A tryptophan on a β-strand is the landmark of this site on a bacterial VOC domain-containing protein. The site also offers nonpolar strand residues, an acidic loop, and loops rich in arginine.

Target sequence: MPHHSRLSTLVLDCHVDDLQPALEFWSAALGKPVATPDEDGDGRYGVLATDEDEPIILLQKVEHESRVHLDIESDDIDAEADRLERLGARKVAFVKRWWVMEAPTGHRFCVVRPQRERFGSHLNRWD

Starting binder, a 91-residue helical minibinder: SKFEEEEAIMRRESRKLFRKIIRRMRKKGIEVTEEALKKFAKLFAEKFRMYYFNGLKDIPGVEIANEDEEEYMEKIEERLTRMAEKWFRSQ

Predicted structure:
Amino acid sequence: MPHHSRLSTLVLDCHVDDLQPALEFWSAALGKPVATPDEDGDGRYGVLATDEDEPIILLQKVEHESRVHLDIESDDIDAEADRLERLGARKVAFVKRWWVMEAPTGHRFCVVRPQRERFGSHLNRWD
Amino acid sequence: SKFEEEEAIMRRESRKLFRKIIRRMRKKGIEVTEEALKKFAKLFAEKFRMYYFNGLKDIPGVEIANEDEEEYMEKIEERLTRMAEKWFRSQ
């Protein structure tokens, strides 16, 4: 069965005391307004506004060194996890409704259901 | 298909929580205008989907796996309730 995937989210893991200055910096640097301020929860998470055919840009407060990680979205996350496993990734865990994977480069990432209402026209197709 | 079934479940849970939160806002005497509600409904649906299908983006790894589903859904409800109150009070 064919399935589809795309880059879903670019996550900026920010080792900071306060996420708000980080949101302001990255908003200005990328030219993307803040869509969700960090105050809609416990101040650990915020999102920049991007178009439907662009990845989501998410900032989160972390306790480890600052880094960037990627998430992949798919209409069939089991098939996508299997495909990625054949490419050399490993399945770390299935958590609630998504896969946590580790790439052969050592990077952890998630394979998730589509994060936007429309799973649009810029998709990879895998047979 | 399983994708369509999971989408339907997510949308049902999203609508259920949305109605609960709006009732809560009105019960507190917070004004809920039709215009504000329409804008908020779109934002709510986007955030609920993100939390439901990708999580709250806690520490990378499997820490969320230790929470049961009920605890996880309660966290989602708490965040979205705070978001709703801030939203409607600012309108």
């Amino acid at each position: 069965m064919p399935h589809h995937s795309r880059l879903s989210t670019l996550v900026l893991d920010c080792h900071v005391d306060d996420l708000q200055p980080a949101l302001e910096f990255w908003s200005a640097a990328l030219g993307k307004p803040v869509a969700t301020p960090d105050e809609d929860g416990d101040g650990r998470y915020g999102v920049l506004a991007t178009d439907e055919d662009e990845p989501i840009i998410l900032l989160q407060k972390v306790e480890h060194e600052s880094r960037v990680h990627l998430d992949i979205e798919s209409d069939d996350i089991d098939a996508e996890a299997d495909r990625l496993e054949r490419l050399g990734a490993r399945k770390v865990a299935f958590v609630k409704r998504w896969w946590v994977m580790e790439a052969p480069t050592g990077h952890r990432f998630c394979v998730v259901r589509p994060q936007r209402e429309r799973f649009g026209s810029h998709l990879n197709r895998w047979d | 298909s399983k994708f369509e079934e999971e989408e339907a479940i997510m949308r049902r849970e999203s609508r259920k929580l949305f109605r609960k939160i709006i009732r809560r806002m009105r019960k507190k005497g917070i004004e809920v205008t039709e215009e504000a509600l329409k804008k908020f409904a779109k934002l709510f649906a986007e955030k609920f989907r993100m939390y439901y299908f990708n999580g709250l983006k806690d520490i990378p790894g499997v820490e969320i796996a230790n929470e049961d589903e009920e605890e996880y859904m309660e966290k989602i409800e708490e965040r979205l309730t705070r978001m709703a109150e801030k939203w409607f009070r600012s309108q």

All structures and binding outcomes here are computed predictions, and none is measured.

At the start, binder Ile64 rests against that tryptophan, target Trp98. The binder's second helix lies along target Arg97 and the stretch from Val112 to Arg116, with its first and fourth helices adding salt bridges. Every change is made to the binder, and each design is compared with the working design, the best one so far.

What happens with Lys47Arg and Tyr51Phe, both in the second helix?

Result: The pair is expected to help, and it enters the working design. Position 47 trades a glancing contact with target Val47 for equally light ones with Ala35 and Glu39. Position 51, without its hydroxyl, stops brushing target Asp40 and has no consistent partner in this model. Such faint contacts do not explain the gain.

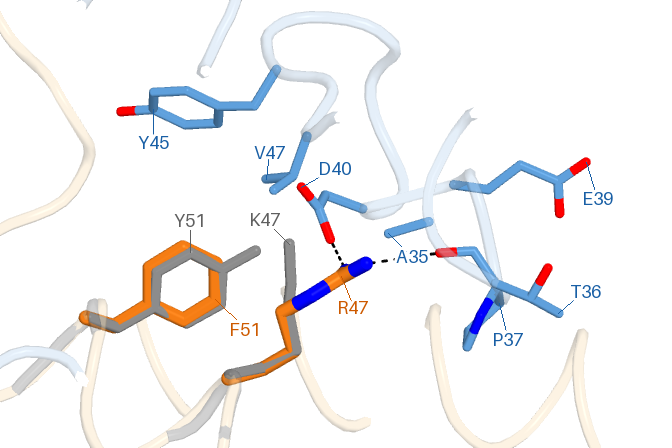
Lys47Arg and Tyr51Phe near target Ala35, Glu39, Asp40 and Val47, with old side chains gray, new ones orange and target residues blue. Each close-up shows one of several predicted models, with close polar atoms joined by dashes; the text goes by what most predictions agree on, which may be fewer bonds.

How does the binder fare with Arg47Asn and two loop changes, Ile59Trp and Asp68Tyr?

Result: The calculation disfavors this design, so it is set aside. Asn47 hydrogen-bonds to target Thr36. Trp59 replaces packing against target His64 with a backbone hydrogen bond and reaches His69 and Arg108, while position 68 still only grazes target Lys96. However, binder Pro60 leaves target Arg108 and binder Ile64 leaves target Val95, so the new contacts may come at the expense of existing packing.

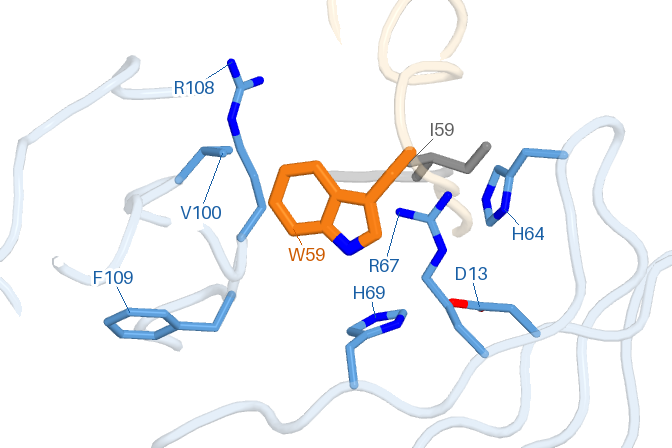
Ile59Trp with target His64, His69 and Arg108.

What does Asn54Ser do on its own, at the end of the second helix?

Result: Serine is favored and is carried forward. Asparagine hydrogen-bonds to target Asp71 and lies against Val112 and Gln115. Serine gives up Asp71, keeps Val112 and forms a hydrogen bond to Gln115. Binder Met50 also gains packing with target Ile56, which suggests that a smaller polar side chain lets the helix settle more comfortably.

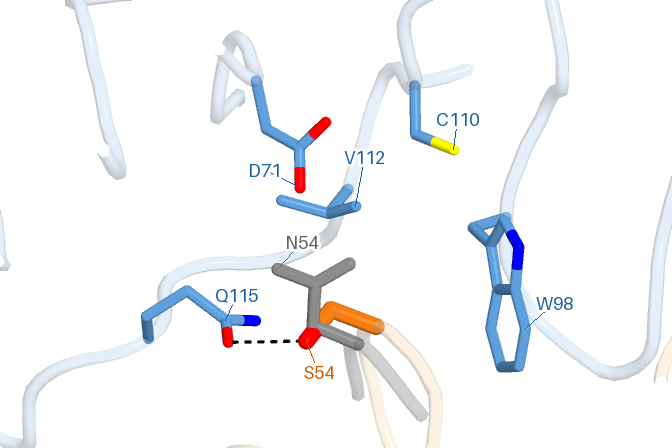
Asn54Ser among target Asp71, Val112 and Gln115.

What follows from Lys2Arg, Arg47Tyr and Met83Tyr, each in a different helix?

Result: Together they are expected to hurt, and none is kept. Arg2 preserves the salt bridge to target Asp78. Tyr47, however, only skims target Ala35 and Pro37, whereas Arg47 in the working design now forms a salt bridge with target Glu39. Tyr83 keeps methionine's contact with Glu39 but not with Asp40. Removing a positive charge beside the acidic loop is one plausible cost.

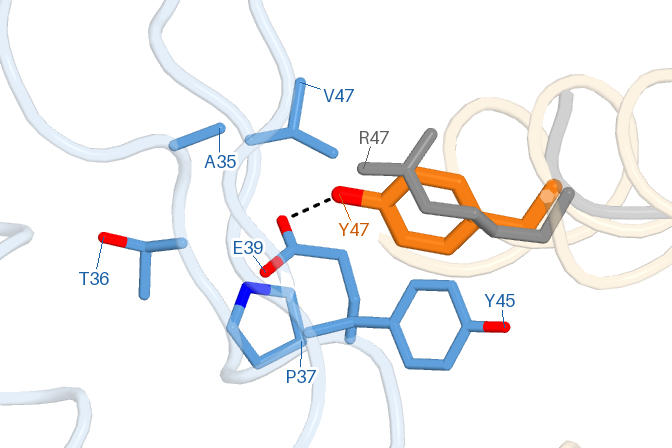
Arg47Tyr beside target Ala35, Pro37 and Glu39.

How do Asp58Gly, in the loop after the second helix, and Lys86Asn, in the fourth helix, affect the design?

Result: The calculation favors the pair, and both join the working design. Asp58 makes only slight contact with target Arg44 and Gln60, while Gly58 hydrogen-bonds to Gln60 through its backbone. Binder Lys57 also gains packing against target Tyr45. Asn86 surrenders a salt bridge and hydrogen bond to target Asp38. Glycine's flexibility may improve the loop's fit enough to compensate, although the changes are not separated here.

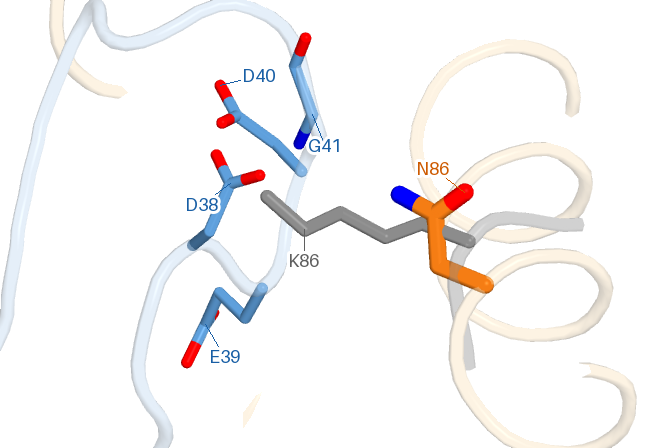
Lys86Asn facing target Asp38, Glu39, Asp40 and Gly41.

What if Phe3Asp, in the first helix, is combined with Tyr72Phe and Asn86Lys, in the fourth?

Result: This combination is disfavored and dropped. Phe3 lies against target Asp75 and Pro114, and Asp3 exchanges that packing for a salt bridge to Arg113. Phe72 meets target Lys96 and Trp98 just as tyrosine does. Lys86 recovers target Asp38, but binder Gly58 loses its bond to target Gln60. Added salt bridges evidently do not guarantee better predicted binding.

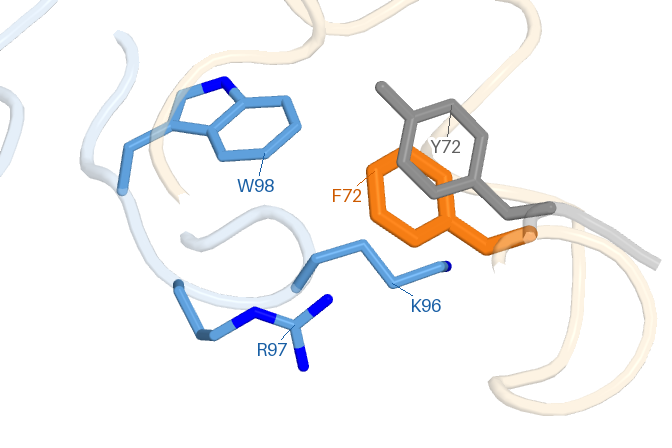
Tyr72Phe with target Lys96, Arg97 and Trp98.

Where do Lys57Gln, Met83Leu and Asn86Lys take the design?

Result: They are expected to hurt greatly, and the working design stands. Lys57 lies against target Tyr45 and Leu58, presumably using its long hydrocarbon stem, whereas Gln57 merely brushes Gln60. Position 83 shifts from target Glu39 to Pro37. Lys86 pairs with Glu39, and binder Arg47 loses its own bridge to that residue. Both the lost packing and the rearrangement at the acidic loop could contribute.

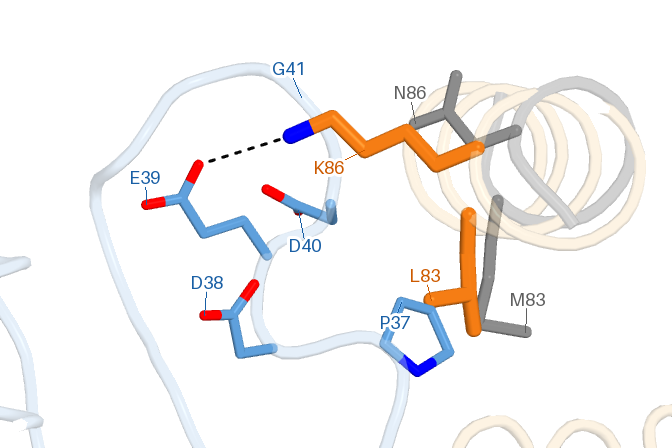
Asn86Lys and Met83Leu along target Pro37, Asp38 and Glu39.

What is the effect of Phe3Asn together with Phe51Leu and Ser54Tyr?

Result: The calculation strongly disfavors the set, which is discarded. Asn3 swaps packing for hydrogen bonds to target Asp75 and Arg113. Phe51 by now rests on target Tyr45, a contact that leucine loses. Tyr54 spreads across target Thr9, Asp71, Cys110, Val112 and Gln115, yet binder Glu6 and Arg47 lose their salt bridges. A large ring in serine's place may shift the binder, though the other changes could share the blame.

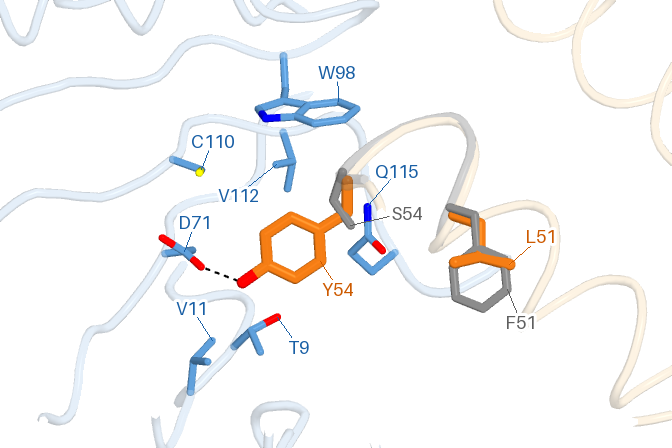
Ser54Tyr and Phe51Leu with target Asp71, Trp98, Val112 and Gln115.

How does a design carrying Glu6Ser, Gly61Thr and Asp68Ser compare?

Result: These changes are expected to help, and all three are adopted. In the first helix, Ser6 still touches target Arg113, without glutamate's salt bridge. Ser68, like aspartate, hardly reaches target Lys96. In the third helix, Thr61 meets target Val95 where glycine has no regular contact, and binder Ile64 regains packing with Val95 and Lys96. A closer fit along this strand is a reasonable explanation, but no change is tested alone.

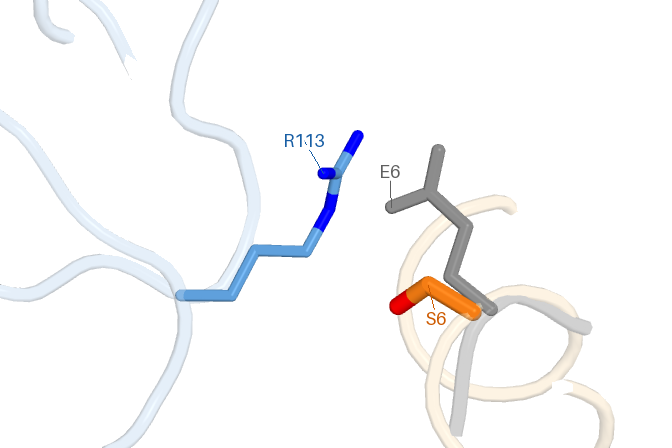
Glu6Ser next to target Arg113.

What comes of pairing Phe51Ile with Glu69Gln, a change in the fourth helix?

Result: The pair is disfavored and left behind. Ile51 loses the ring's contact with target Tyr45, and Gln69 turns a salt bridge with target Arg97 into a hydrogen bond. Binder Met50 also parts from target Ile56, and binder Tyr72 from target Trp98. Either the missing ring or the missing charge could be responsible.

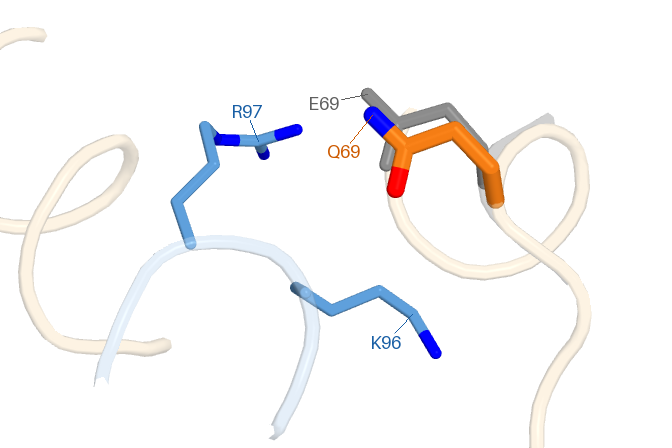
Glu69Gln beside target Lys96 and Arg97.

What happens when Ile64Val removes a single carbon from a side chain in the third helix?

Result: Predicted binding is about the same, and isoleucine stays. Valine retains the packing on target Val95 and Trp98 and the backbone hydrogen bond to Lys96, losing only the packing against Lys96. That contact appears to matter little.

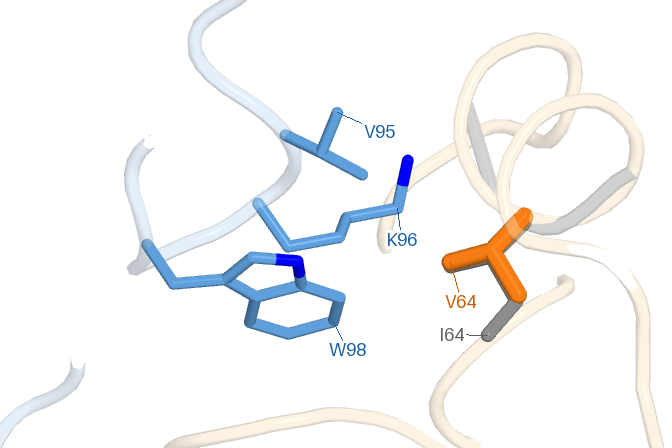
Ile64Val against target Val95, Lys96 and Trp98.

How does the binder respond to Lys57Asn, Glu69Trp and Met83Asn?

Result: This design is expected to hurt binding severely and is not retained. The original residues supply packing on target Tyr45 and Leu58, the salt bridge to Arg97, and contact with Glu39, respectively. The altered binder cannot be placed reliably on the target, so there are no trustworthy new contacts to show which loss matters most.

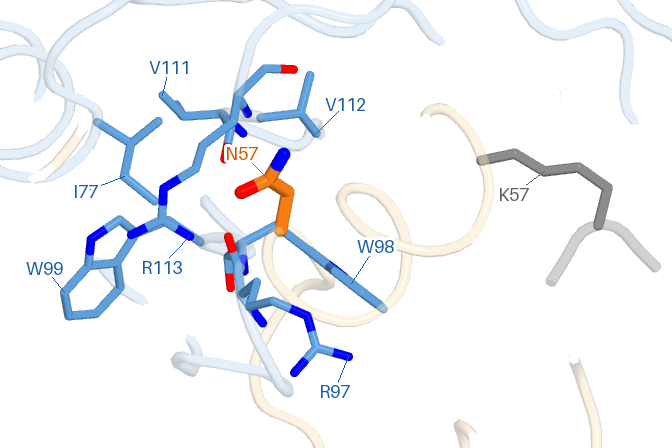
Lys57Asn, overlaid on the working design's pose, with target Arg97, Trp98 and Val112.

What about Gly55His alone, just past the end of the second helix?

Result: Histidine is strongly disfavored, so glycine remains. Gly55 scarcely touches target Trp98, and His55 packs against it. Yet binder Arg49 loses its salt bridge to target Glu117, binder Gly58 its hydrogen bond to target Arg44, and binder Thr61 its contact with target Val95. A side chain here probably crowds the tryptophan or distorts a turn that suits glycine.

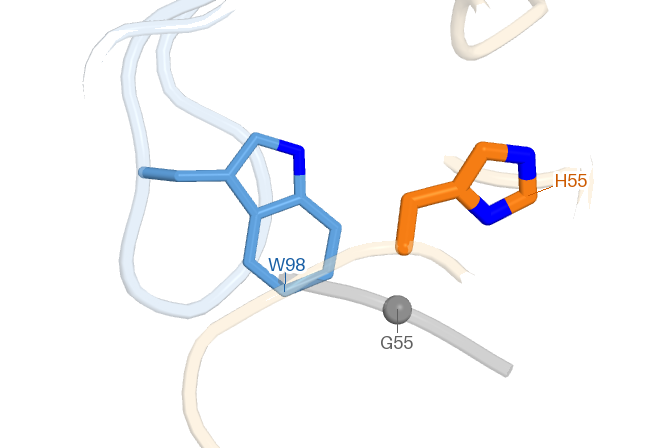
Gly55His next to target Trp98.

What do Phe3Asn and Arg82Asn, near opposite ends of the chain, do together?

Result: The calculation finds little difference, and the working design is unchanged. Asn3 stays against target Asp75 and trades Pro114 for a hydrogen bond to Arg113. Asn82 loses arginine's salt bridges to target Asp40 and Asp42 and finds no lasting replacement. Those bridges may be dispensable, or the two changes may offset each other.

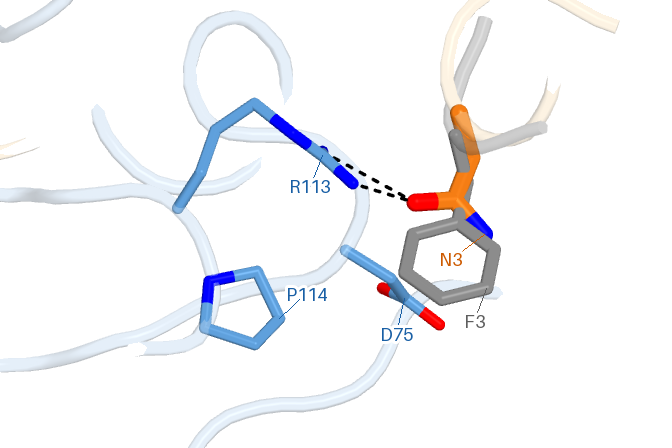
Phe3Asn with target Asp75, Arg113 and Pro114.

How do Gly55Tyr and Lys57Ile, close together in one loop, perform?

Result: They are expected to hurt substantially, and neither is taken up. No dependable arrangement of the complex emerges, so new contacts cannot be read. Tyrosine adds bulk where glycine sits by target Trp98, consistent with the histidine outcome, but replacing the lysine that lies on target Tyr45 and Leu58 may also count.

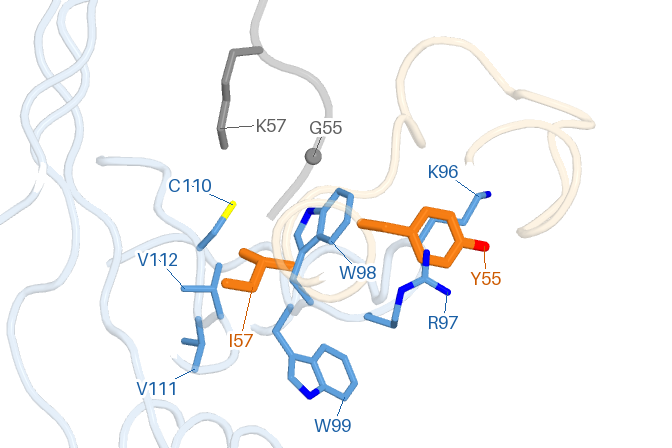
Lys57Ile and Gly55Tyr, overlaid on the working design's pose, with target Arg97, Trp98 and Trp99.

What does the calculation make of Gly55Trp with Ala65Ile, a change in the third helix?

Result: The pair is heavily disfavored and set aside. In the working design, Gly55 sits by target Trp98 and Ala65 rests on target Val95. With both enlarged, the binder's placement is too uncertain to interpret. Crowding or loop strain would fit every replacement tried at position 55, while the part played by Ile65 is unknown.

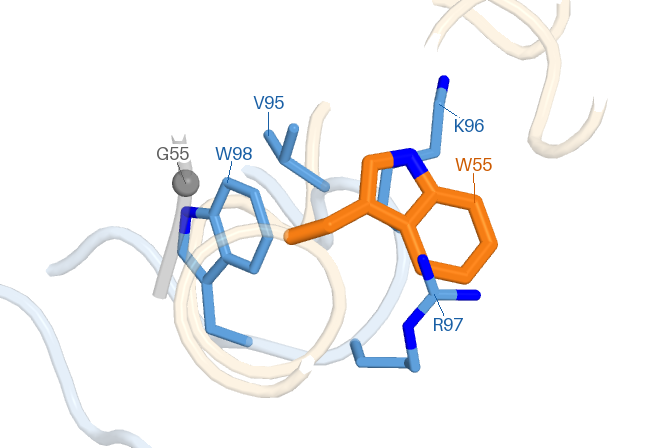
Gly55Trp, overlaid on the working design's pose, with target Val95, Lys96, Arg97 and Trp98.

The best design overall carries Glu6Ser, Lys47Arg, Tyr51Phe, Asn54Ser, Asp58Gly, Gly61Thr, Asp68Ser and Lys86Asn. The calculation favors it over the start by a wide margin and models its interface with confidence.

Final sequence: SKFEESEAIMRRESRKLFRKIIRRMRKKGIEVTEEALKKFAKLFAERFRMFYFSGLKGIPTVEIANESEEEYMEKIEERLTRMAENWFRSQ

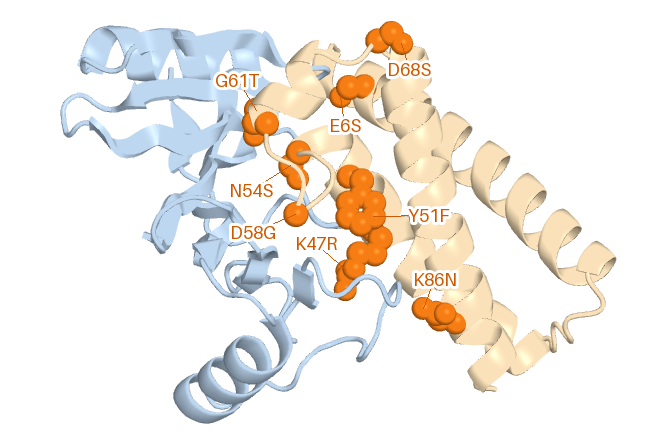
The whole final complex, with the target pale blue, the binder pale orange and the side chains that differ from the start as orange spheres.

Against this target, the predictions favor a close fit around its Trp98 and Val95. That means glycine at binder position 55 and a branched nonpolar residue at 64, either isoleucine or valine, supported by binder Thr61, Ala65 and Tyr72. At binder position 54 they favor a small polar serine, which touches target Val112 and hydrogen-bonds to Gln115. Positions 54, 55 and 64 have the clearest evidence, because each is changed alone.

Grouped changes suggest keeping binder Phe51 and the long side chain of Lys57 against target Tyr45, with a flexible Gly58 offering backbone hydrogen bonds. The favored designs also match charges, placing binder Arg47 at target Glu39 and binder Glu69 at target Arg97, with binder Met83 lying along the acidic loop. Binder Arg49, Met50, Tyr52 and Phe53 carry much of the remaining interface, but alternatives there are untested.

The predictions argue most firmly against bulk at binder position 55, and more tentatively against a large ring at 54 or replacing Lys57. They also caution against judging a change by its new contacts alone, since several disfavored designs gain packing or a salt bridge in one place while losing contacts in another.